Reshaping a nanobody interface on a histidine kinase

The face of a beta sheet poses an awkward chemical problem when it mixes acidic, basic and nonpolar side chains. A binder that covers it takes water away from charged groups, and must offer them new partners while also fitting their greasy neighbours. The target here, a histidine kinase from Actinomycetota (possibly a single domain of it), presents such a face, bordered by a loop rich in proline and glycine. All structures and binding outcomes described here are computed predictions, and none comes from an assay.

Target sequence: MLTDRGLDAAVSGLAERCPVPVAVDIDVDPRPPGAIETAAYYVVAESLTNVGKHAGARSAAVEIHRDGPQLSIEVRDDGHGGASRTPGSGLEGLAQRVEALDGSLTIASPPGGPTIVRAELPCAS

Starting nanobody (VHH): QVQLVESGGGLVQAGGSLRLSCAASGSIFRKYSTGWYRQAPGKQRELVAAIFSRGLTMYADSVKGRFTLSRDNAKNTVYLQMNSLKPEDTAVYYCNVSARDIYWGQGTQVTVSS

Predicted structure:
């Protein structure tokens, strides 16, 4: 789905599988390079998996857009927080992949929530 | 270094309306998501509404259809229009901005009397 139909279709599919409602807004024209597109997909996939597993959340939202030479990804849920980049976690492995592409991944997840996963990926190459 | 100032809270009768404002200093609201949370005495802080940098919104189920979140990027301000207020909406309302960390305002009290 990702290779054939891009991020919009792929992320919408992830949102449909999430056990809570997920609002989606994706504006990524022109289409990102394949490695960047794949990294963005996995940021959303891992983040929404965490919503489903660790939740207390009743809803989530995903926004992906180009901001000049960067692709910006944000996933937010309304759960009770406490997520982090722990060693061996899917988010830590994903942060390493994002950072290998000269991007950044941050998580803000105070006790009581919200949880916000934000990634920035270069798109100008 | 982001400072947030909430205003517009107060006392209102059930069924009434209030408009909360959250003005930011030192940053560009356009780039970051913002939102409103509330905390009633003895309860945990909960989402009311959030708006992403491109305008995607989230609302708590308890406020959908009654509250509207909007943003004025020229004024670095986010607004929460609260209509059809109920006593259970009584809380301190906090604005936030979500950058690398979440920055919170000091809160504004909303009290809805029956």

Residues are numbered sequentially along each chain, not by an antibody scheme. Each mutant is made from the best design so far, the incumbent, and compared with it.

If F52Y were made in the starting design, binding would probably be severely compromised. The binder's Phe52, in CDR2, lies against the target's Ala61, Glu63, Glu74 and Arg76, whereas the mutant has no reliably predicted placement. Tyrosine adds only a hydroxyl, which suggests that the ring's tip has no room or no partner for one.

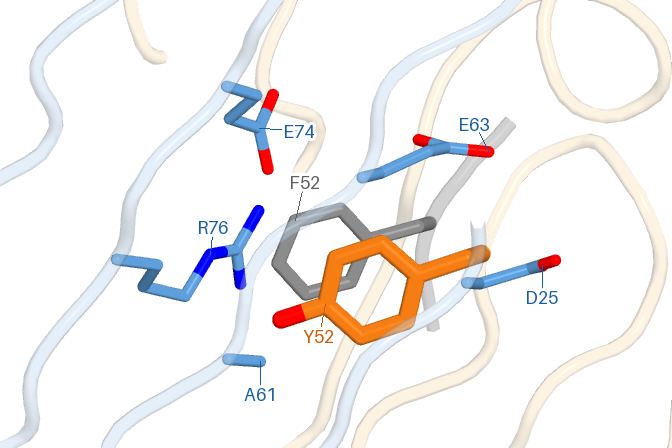
F52Y near target Ala61, Glu63, Glu74 and Arg76, with the old side chain gray, the new one orange and target residues blue. Only one of the repeated predictions is pictured each time, with dashes for its possible hydrogen bonds; the text goes by what most predictions agree on, which may be fewer bonds.

Once R54Y+L56W+S98D is made, the predicted interaction is badly undermined. In the incumbent, Arg54 meets the target's Glu63 and His65, Leu56 covers its Ala23 and Asp25, and Ser98 hydrogen bonds to its Arg76. The mutant cannot be placed with confidence. Bulky rings may crowd CDR2, but their effect cannot be separated from that of the new charge.

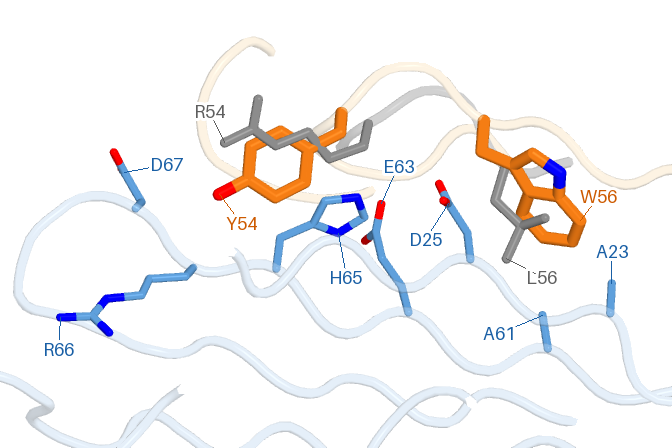
R54Y and L56W near target Ala23, Asp25, Glu63 and His65.

Here F52Y+S53D+S98V sharply lowers predicted binding, and no dependable complex emerges. The tyrosine is already unfavorable by itself. In addition, the binder's Ser53 hydrogen bonds to the target's Glu63, so an aspartate there could set like charges side by side, and Val98 lacks the hydroxyl that engages the target's Arg76. Whether these add to the damage is unknown.

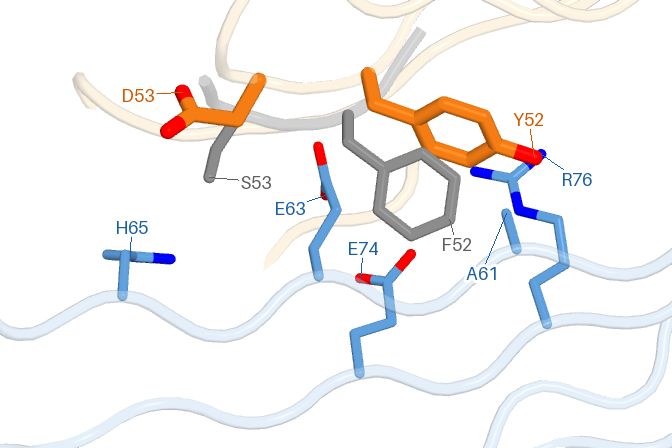
F52Y and S53D beside target Glu63, His65, Glu74 and Arg76.

With F52I+S53T+R54G in place, the binder is expected to fall far short of the incumbent. The replaced CDR2 residues all touch the target's Glu63, with Ser53 and Arg54 forming backbone hydrogen bonds to it. Removing the ring and introducing a flexible glycine might unsettle this stretch, though the mutant's position is too uncertain to tell.

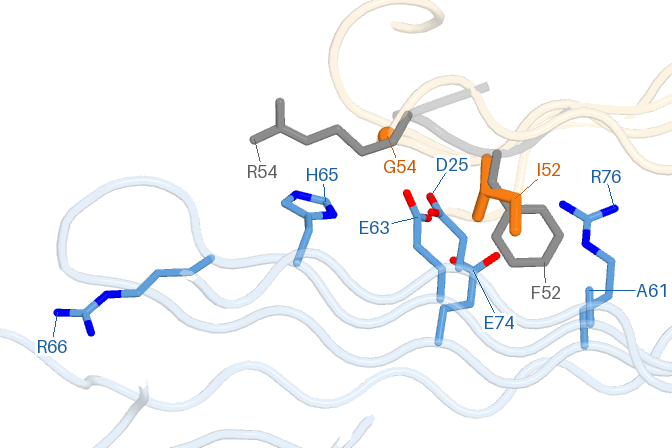
F52I and R54G near target Ala61, Glu63, His65 and Arg76.

If S53V were made, binding would probably be improved. The binder gives up the serine's side-chain hydrogen bond to the target's Glu63 but keeps the backbone one, and Val53 now rests against the target's His65. Elsewhere, binder Arg54 gains a salt bridge to target Asp25 and binder Tyr37 a hydrogen bond to target Arg76, while binder Ile102 leaves target Pro110. The hydroxyl appears dispensable, perhaps because water serves the glutamate equally well. This mutant becomes the incumbent.

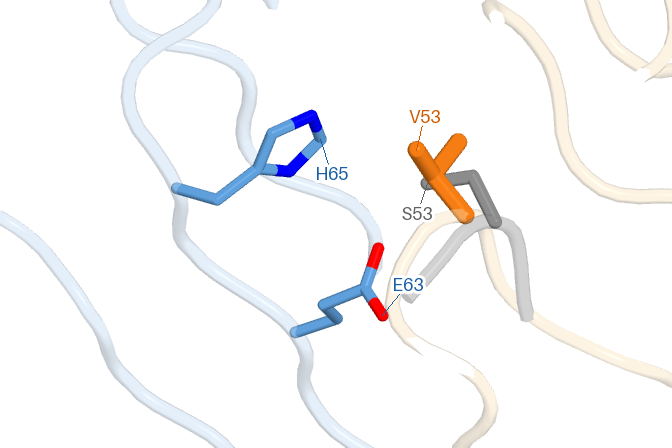
S53V beside target Glu63 and His65.

Once S98Q is made, the modelled interaction is strengthened. In the current incumbent, Ser98 of CDR3 makes a backbone hydrogen bond to the target's Arg118. Gln98 instead lies against the target's Ile116, and a salt bridge appears between binder Lys31 and target Asp67. The benefit could come from the longer side chain or from a small shift of the whole binder. S98Q is carried forward.

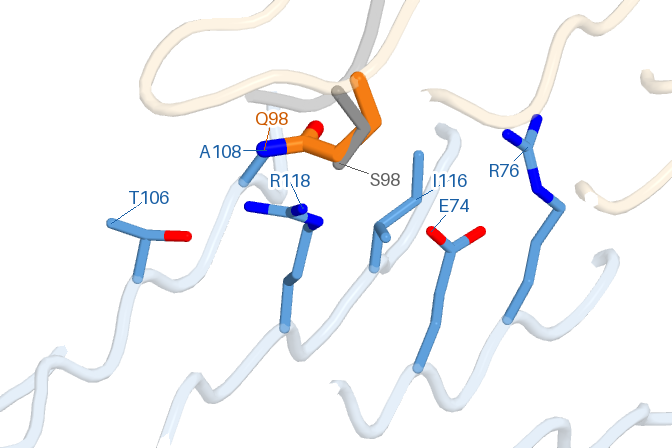
S98Q among target Glu74, Arg76, Ile116 and Arg118.

Here F52L lowers predicted binding. Leucine still reaches the target's Ala61, Glu63 and Glu74, but misses its Arg76. Binder Leu56 picks up target Ala61, and the salt bridge from binder Lys31 to target Asp67 disappears. An aromatic ring makes a good neighbour for arginine, so its removal may contribute to the loss in this setting.

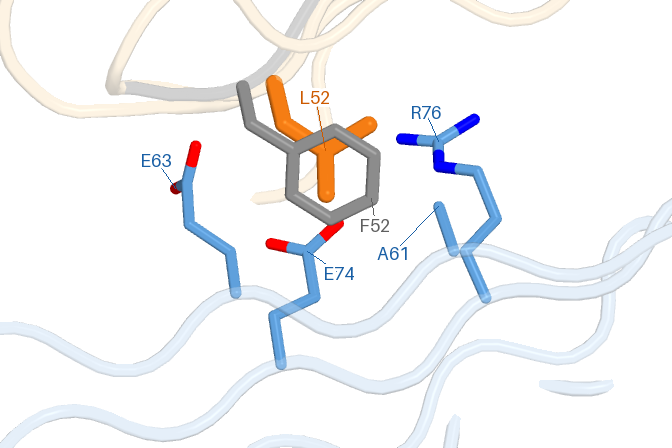
F52L with target Ala61, Glu63, Glu74 and Arg76.

With I28V+F52L in place, the binder is predicted to underperform the incumbent. Position 28, in CDR1, has no lasting contact with the target as either isoleucine or valine. Leu52 again misses the target's Arg76, and binder Lys31 again loses its salt bridge. The simplest reading is that F52L carries the cost and I28V does not offset it.

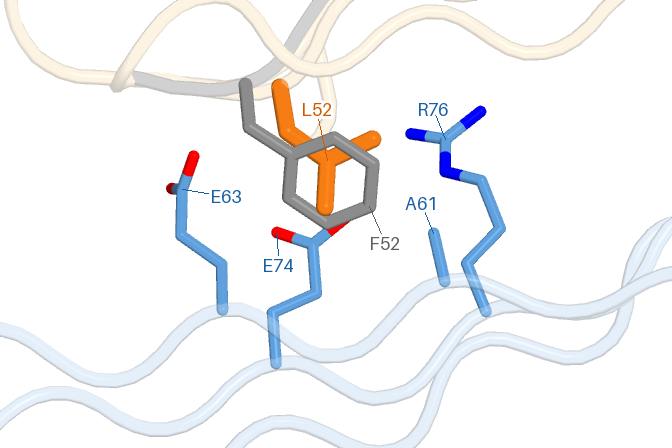
The F52L replacement of this pair, near target Ala61, Glu63, Glu74 and Arg76.

If T34S+Q98G+R100E were made, binding would probably be improved. Binder position 34 only grazes the target's Arg76, before and after. Gly98 gives up the glutamine's firm contact with target Ile116, and Glu100 brushes target Thr106 without the arginine's faint contact with target Arg118.

The gains lie elsewhere, at the target's proline-rich loop. Binder Tyr37 trades its hydrogen bond to target Arg76 for contact with the loop's Gly113, binder Arg45 bonds to the backbone of its Pro111, and binder Ile102 returns to its Pro110. A smaller residue at 98 may let the nanobody settle toward the loop, and removing a positive charge near target Arg118 may ease repulsion, but no replacement can be credited individually. All three pass into the new incumbent.

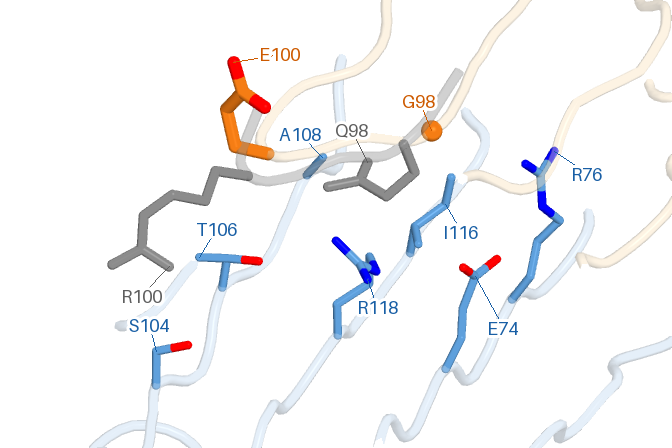
Q98G and R100E near target Thr106, Ile116 and Arg118.

Once F52L is made in this new background, the predicted interaction is preserved at about the incumbent's level. Leucine still misses the target's Arg76, but now binder Gly55 and Leu56 form backbone hydrogen bonds to target Glu63. Some contacts lapse, including binder Val53 with target His65 and binder Arg45 with target Gly113. The new bonds may compensate, a reminder that a replacement's effect depends on its surroundings. With no clear gain, Phe52 stays.

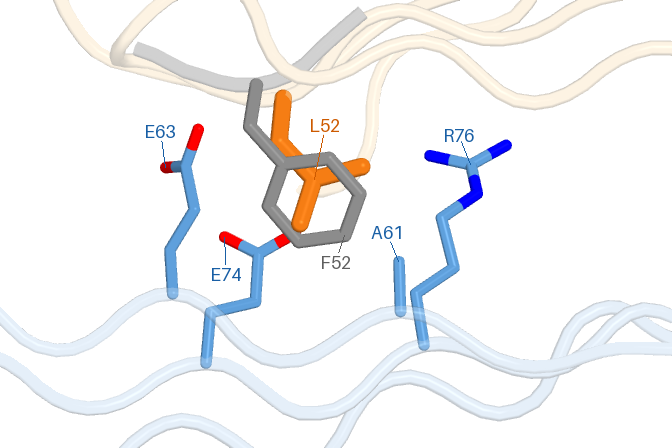
F52L against target Ala61, Glu63, Glu74 and Arg76.

Here S33Y+F52H greatly lowers predicted binding, leaving no trustworthy bound arrangement. The binder's small Ser33, in CDR1, hydrogen bonds to the target's Glu74 and Arg76, and a tyrosine is unlikely to do so from the same distance. Histidine meanwhile makes the ring at 52 smaller and more polar. Either or both could be responsible.

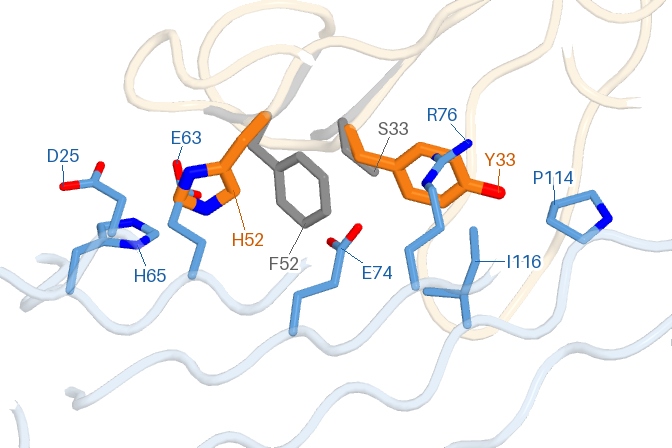
S33Y and F52H, overlaid on the incumbent's pose, near target Glu63, Glu74 and Arg76.

With V53A+I102V in place, the binder is expected to outperform the incumbent. Ala53 keeps the backbone hydrogen bond to the target's Glu63 but releases its His65. Val102 holds the target's Pro110 and Pro114 while letting go of its Ala108 and Ile116. Binder Arg54 also loses its salt bridge to target Asp25, whereas binder Ser33 gains a backbone hydrogen bond to target Arg76. Since contacts are mostly lost, they explain the result poorly, although smaller side chains might allow a closer fit around that arginine. Both replacements are kept.

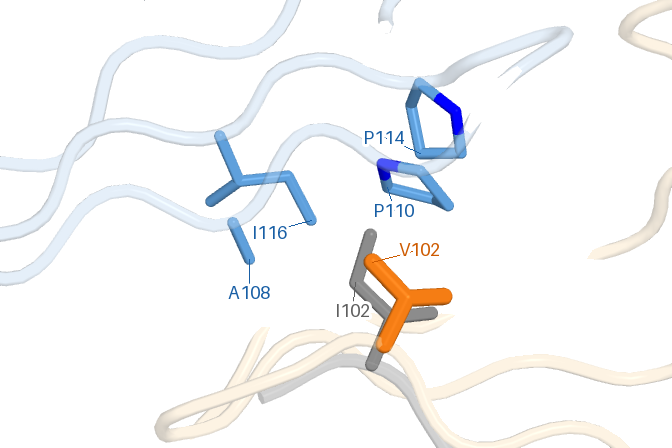
I102V among target Ala108, Pro110, Pro114 and Ile116.

If D101S were made, binding would probably be almost untouched. Aspartate and serine alike only skim the target's Ala108, which the neighbouring binder Val102 now contacts. The charge at this peripheral CDR3 position seems to matter little, and the incumbent keeps Asp101.

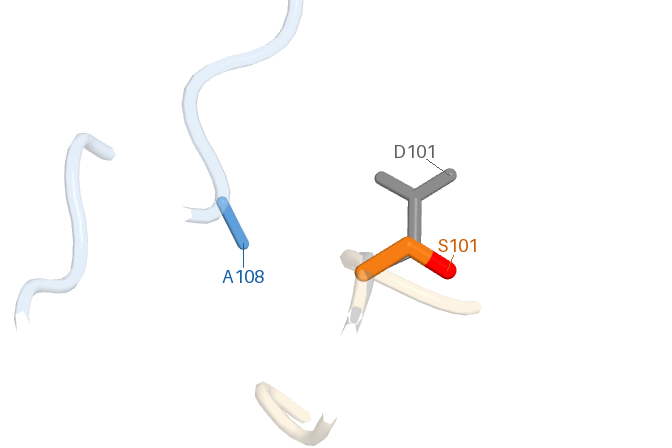
D101S beside target Ala108.

Once K31D+F52Y is made, the computed interaction is severely undermined, and the binder has no well-defined position. Its Lys31 lies just within reach of the target's Arg118 and Glu120, so reversing the charge could exchange one attraction for another. F52Y, harmful alone in the starting design, is the likelier cause.

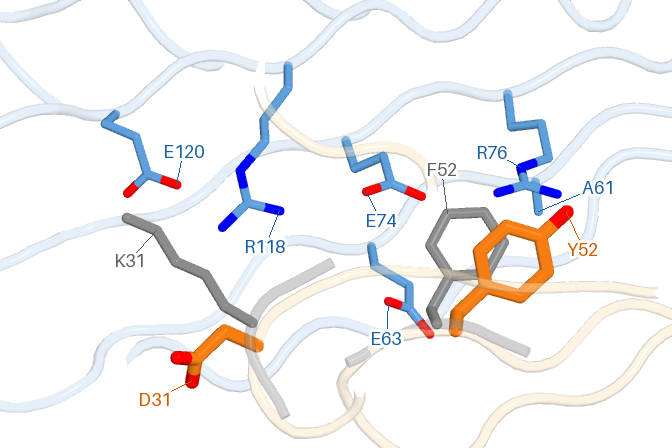
K31D and F52Y with target Glu63, Arg76, Arg118 and Glu120.

Here N96W steeply lowers predicted binding. The binder's Asn96 hydrogen bonds to the target's Arg76, whereas tryptophan leans on the target's Pro114 and Ile116. Binder Ser33 also loses its bonds to that arginine, and binder Ala53 its backbone bond to target Glu63. The large ring seems to wedge the polar core apart, a cost that its new nonpolar contacts do not repay.

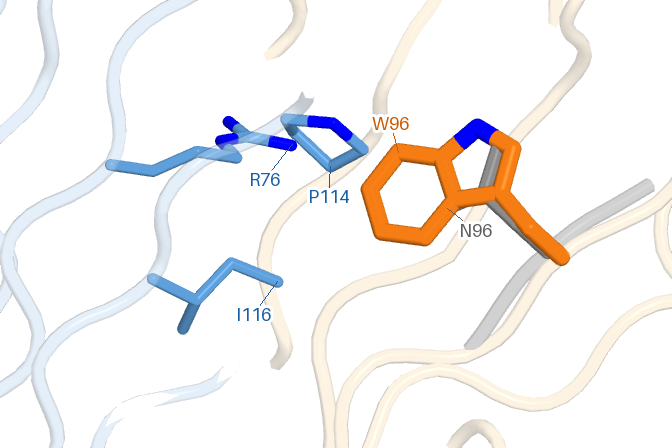
N96W near target Arg76, Pro114 and Ile116.

With V102Y in place, the binder is predicted to trail the incumbent by a wide margin. Valine touches the target's Pro110 and Pro114, but tyrosine retains only the former. Binder Tyr37 shifts from target Gly113 back to target Arg76, and binder Ser33 loses its backbone bond to that arginine. Tyrosine is probably too large to sit against the loop without displacing its neighbours.

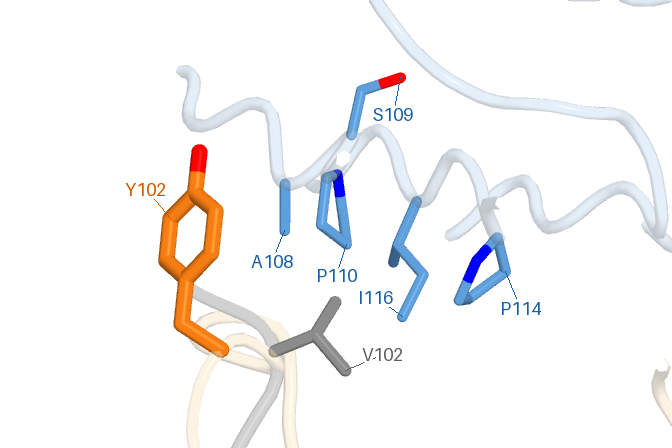
V102Y beside target Ala108, Pro110, Pro114 and Ile116.

If Y32F+F52Y+L56F were made, binding would probably be heavily compromised. The incumbent's Tyr32 lies against the target's Arg118, and its Leu56 spans the target's Ala23, Val24 and Asp25. No credible complex is predicted for the mutant. Tyr52 may be enough to explain that, so little can be learned about either new phenylalanine.

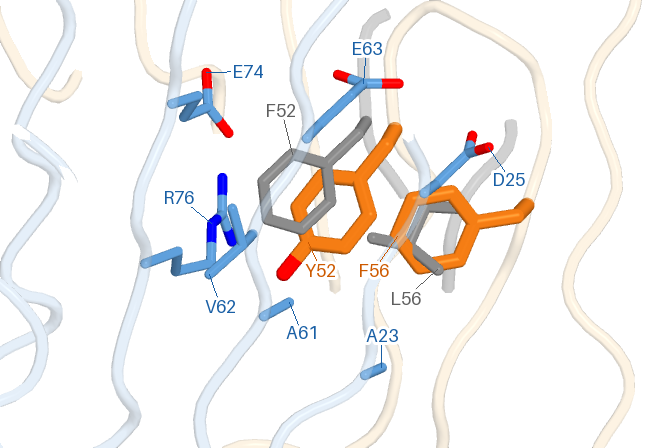
F52Y and L56F near target Ala23, Asp25, Glu63 and Arg76.

Once F52N+A53Y is made, the modelled interaction is greatly weakened, and the binder's placement becomes uncertain. Asparagine cannot supply the broad surface that Phe52 lays across the target's sheet, and tyrosine adds bulk where the binder's backbone approaches target Glu63. Both are plausible causes, and the incumbent stands.

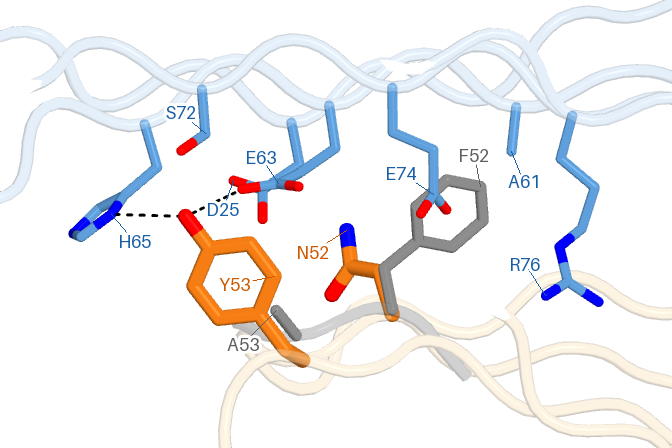
F52N and A53Y near target Glu63, His65, Glu74 and Arg76.

The best design overall carries T34S+S53A+S98G+R100E+I102V relative to the start, and is predicted to bind far better, with a confidently modelled interface.

Final sequence: QVQLVESGGGLVQAGGSLRLSCAASGSIFRKYSSGWYRQAPGKQRELVAAIFARGLTMYADSVKGRFTLSRDNAKNTVYLQMNSLKPEDTAVYYCNVGAEDVYWGQGTQVTVSS

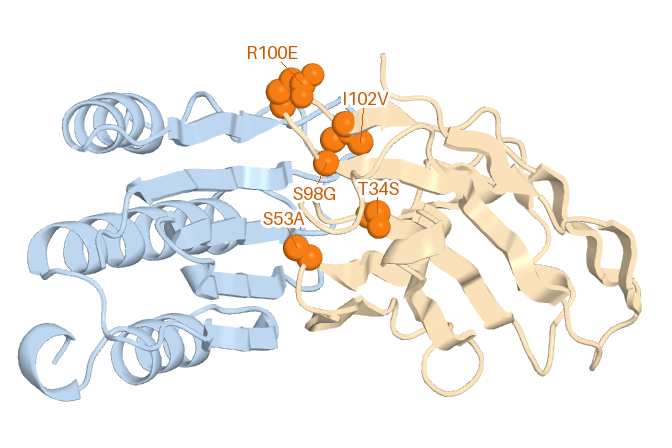
The whole final complex, with the target pale blue, the binder pale orange and side chains that differ from the start as orange spheres.

The predictions favor a binder that satisfies the charged centre of the target's sheet with short polar side chains and backbone groups. Binder Ser33 bonds to target Glu74 and Arg76, binder Asn96 also engages that arginine, and the binder's backbone at 53 and 54 holds target Glu63. Position 52 needs a hydrophobic side chain, most dependably phenylalanine, with leucine matching it in only one background. A small nonpolar residue suits position 53.

Around this centre, the favored design lays Leu56 and Met58 over the target strands bearing Ala23 and Ala61, and pairs its Arg54 with target Asp27. It meets the proline-rich loop with a compact aliphatic residue at 102 and with framework Tyr37, Arg45 and Trp104, while position 98 can do without a side chain. The predictions argue against tyrosine at 52, large aromatic rings at 96 or 102, and added bulk that buys nonpolar contact at the expense of the hydrogen bonds to the target's Arg76 and Glu63.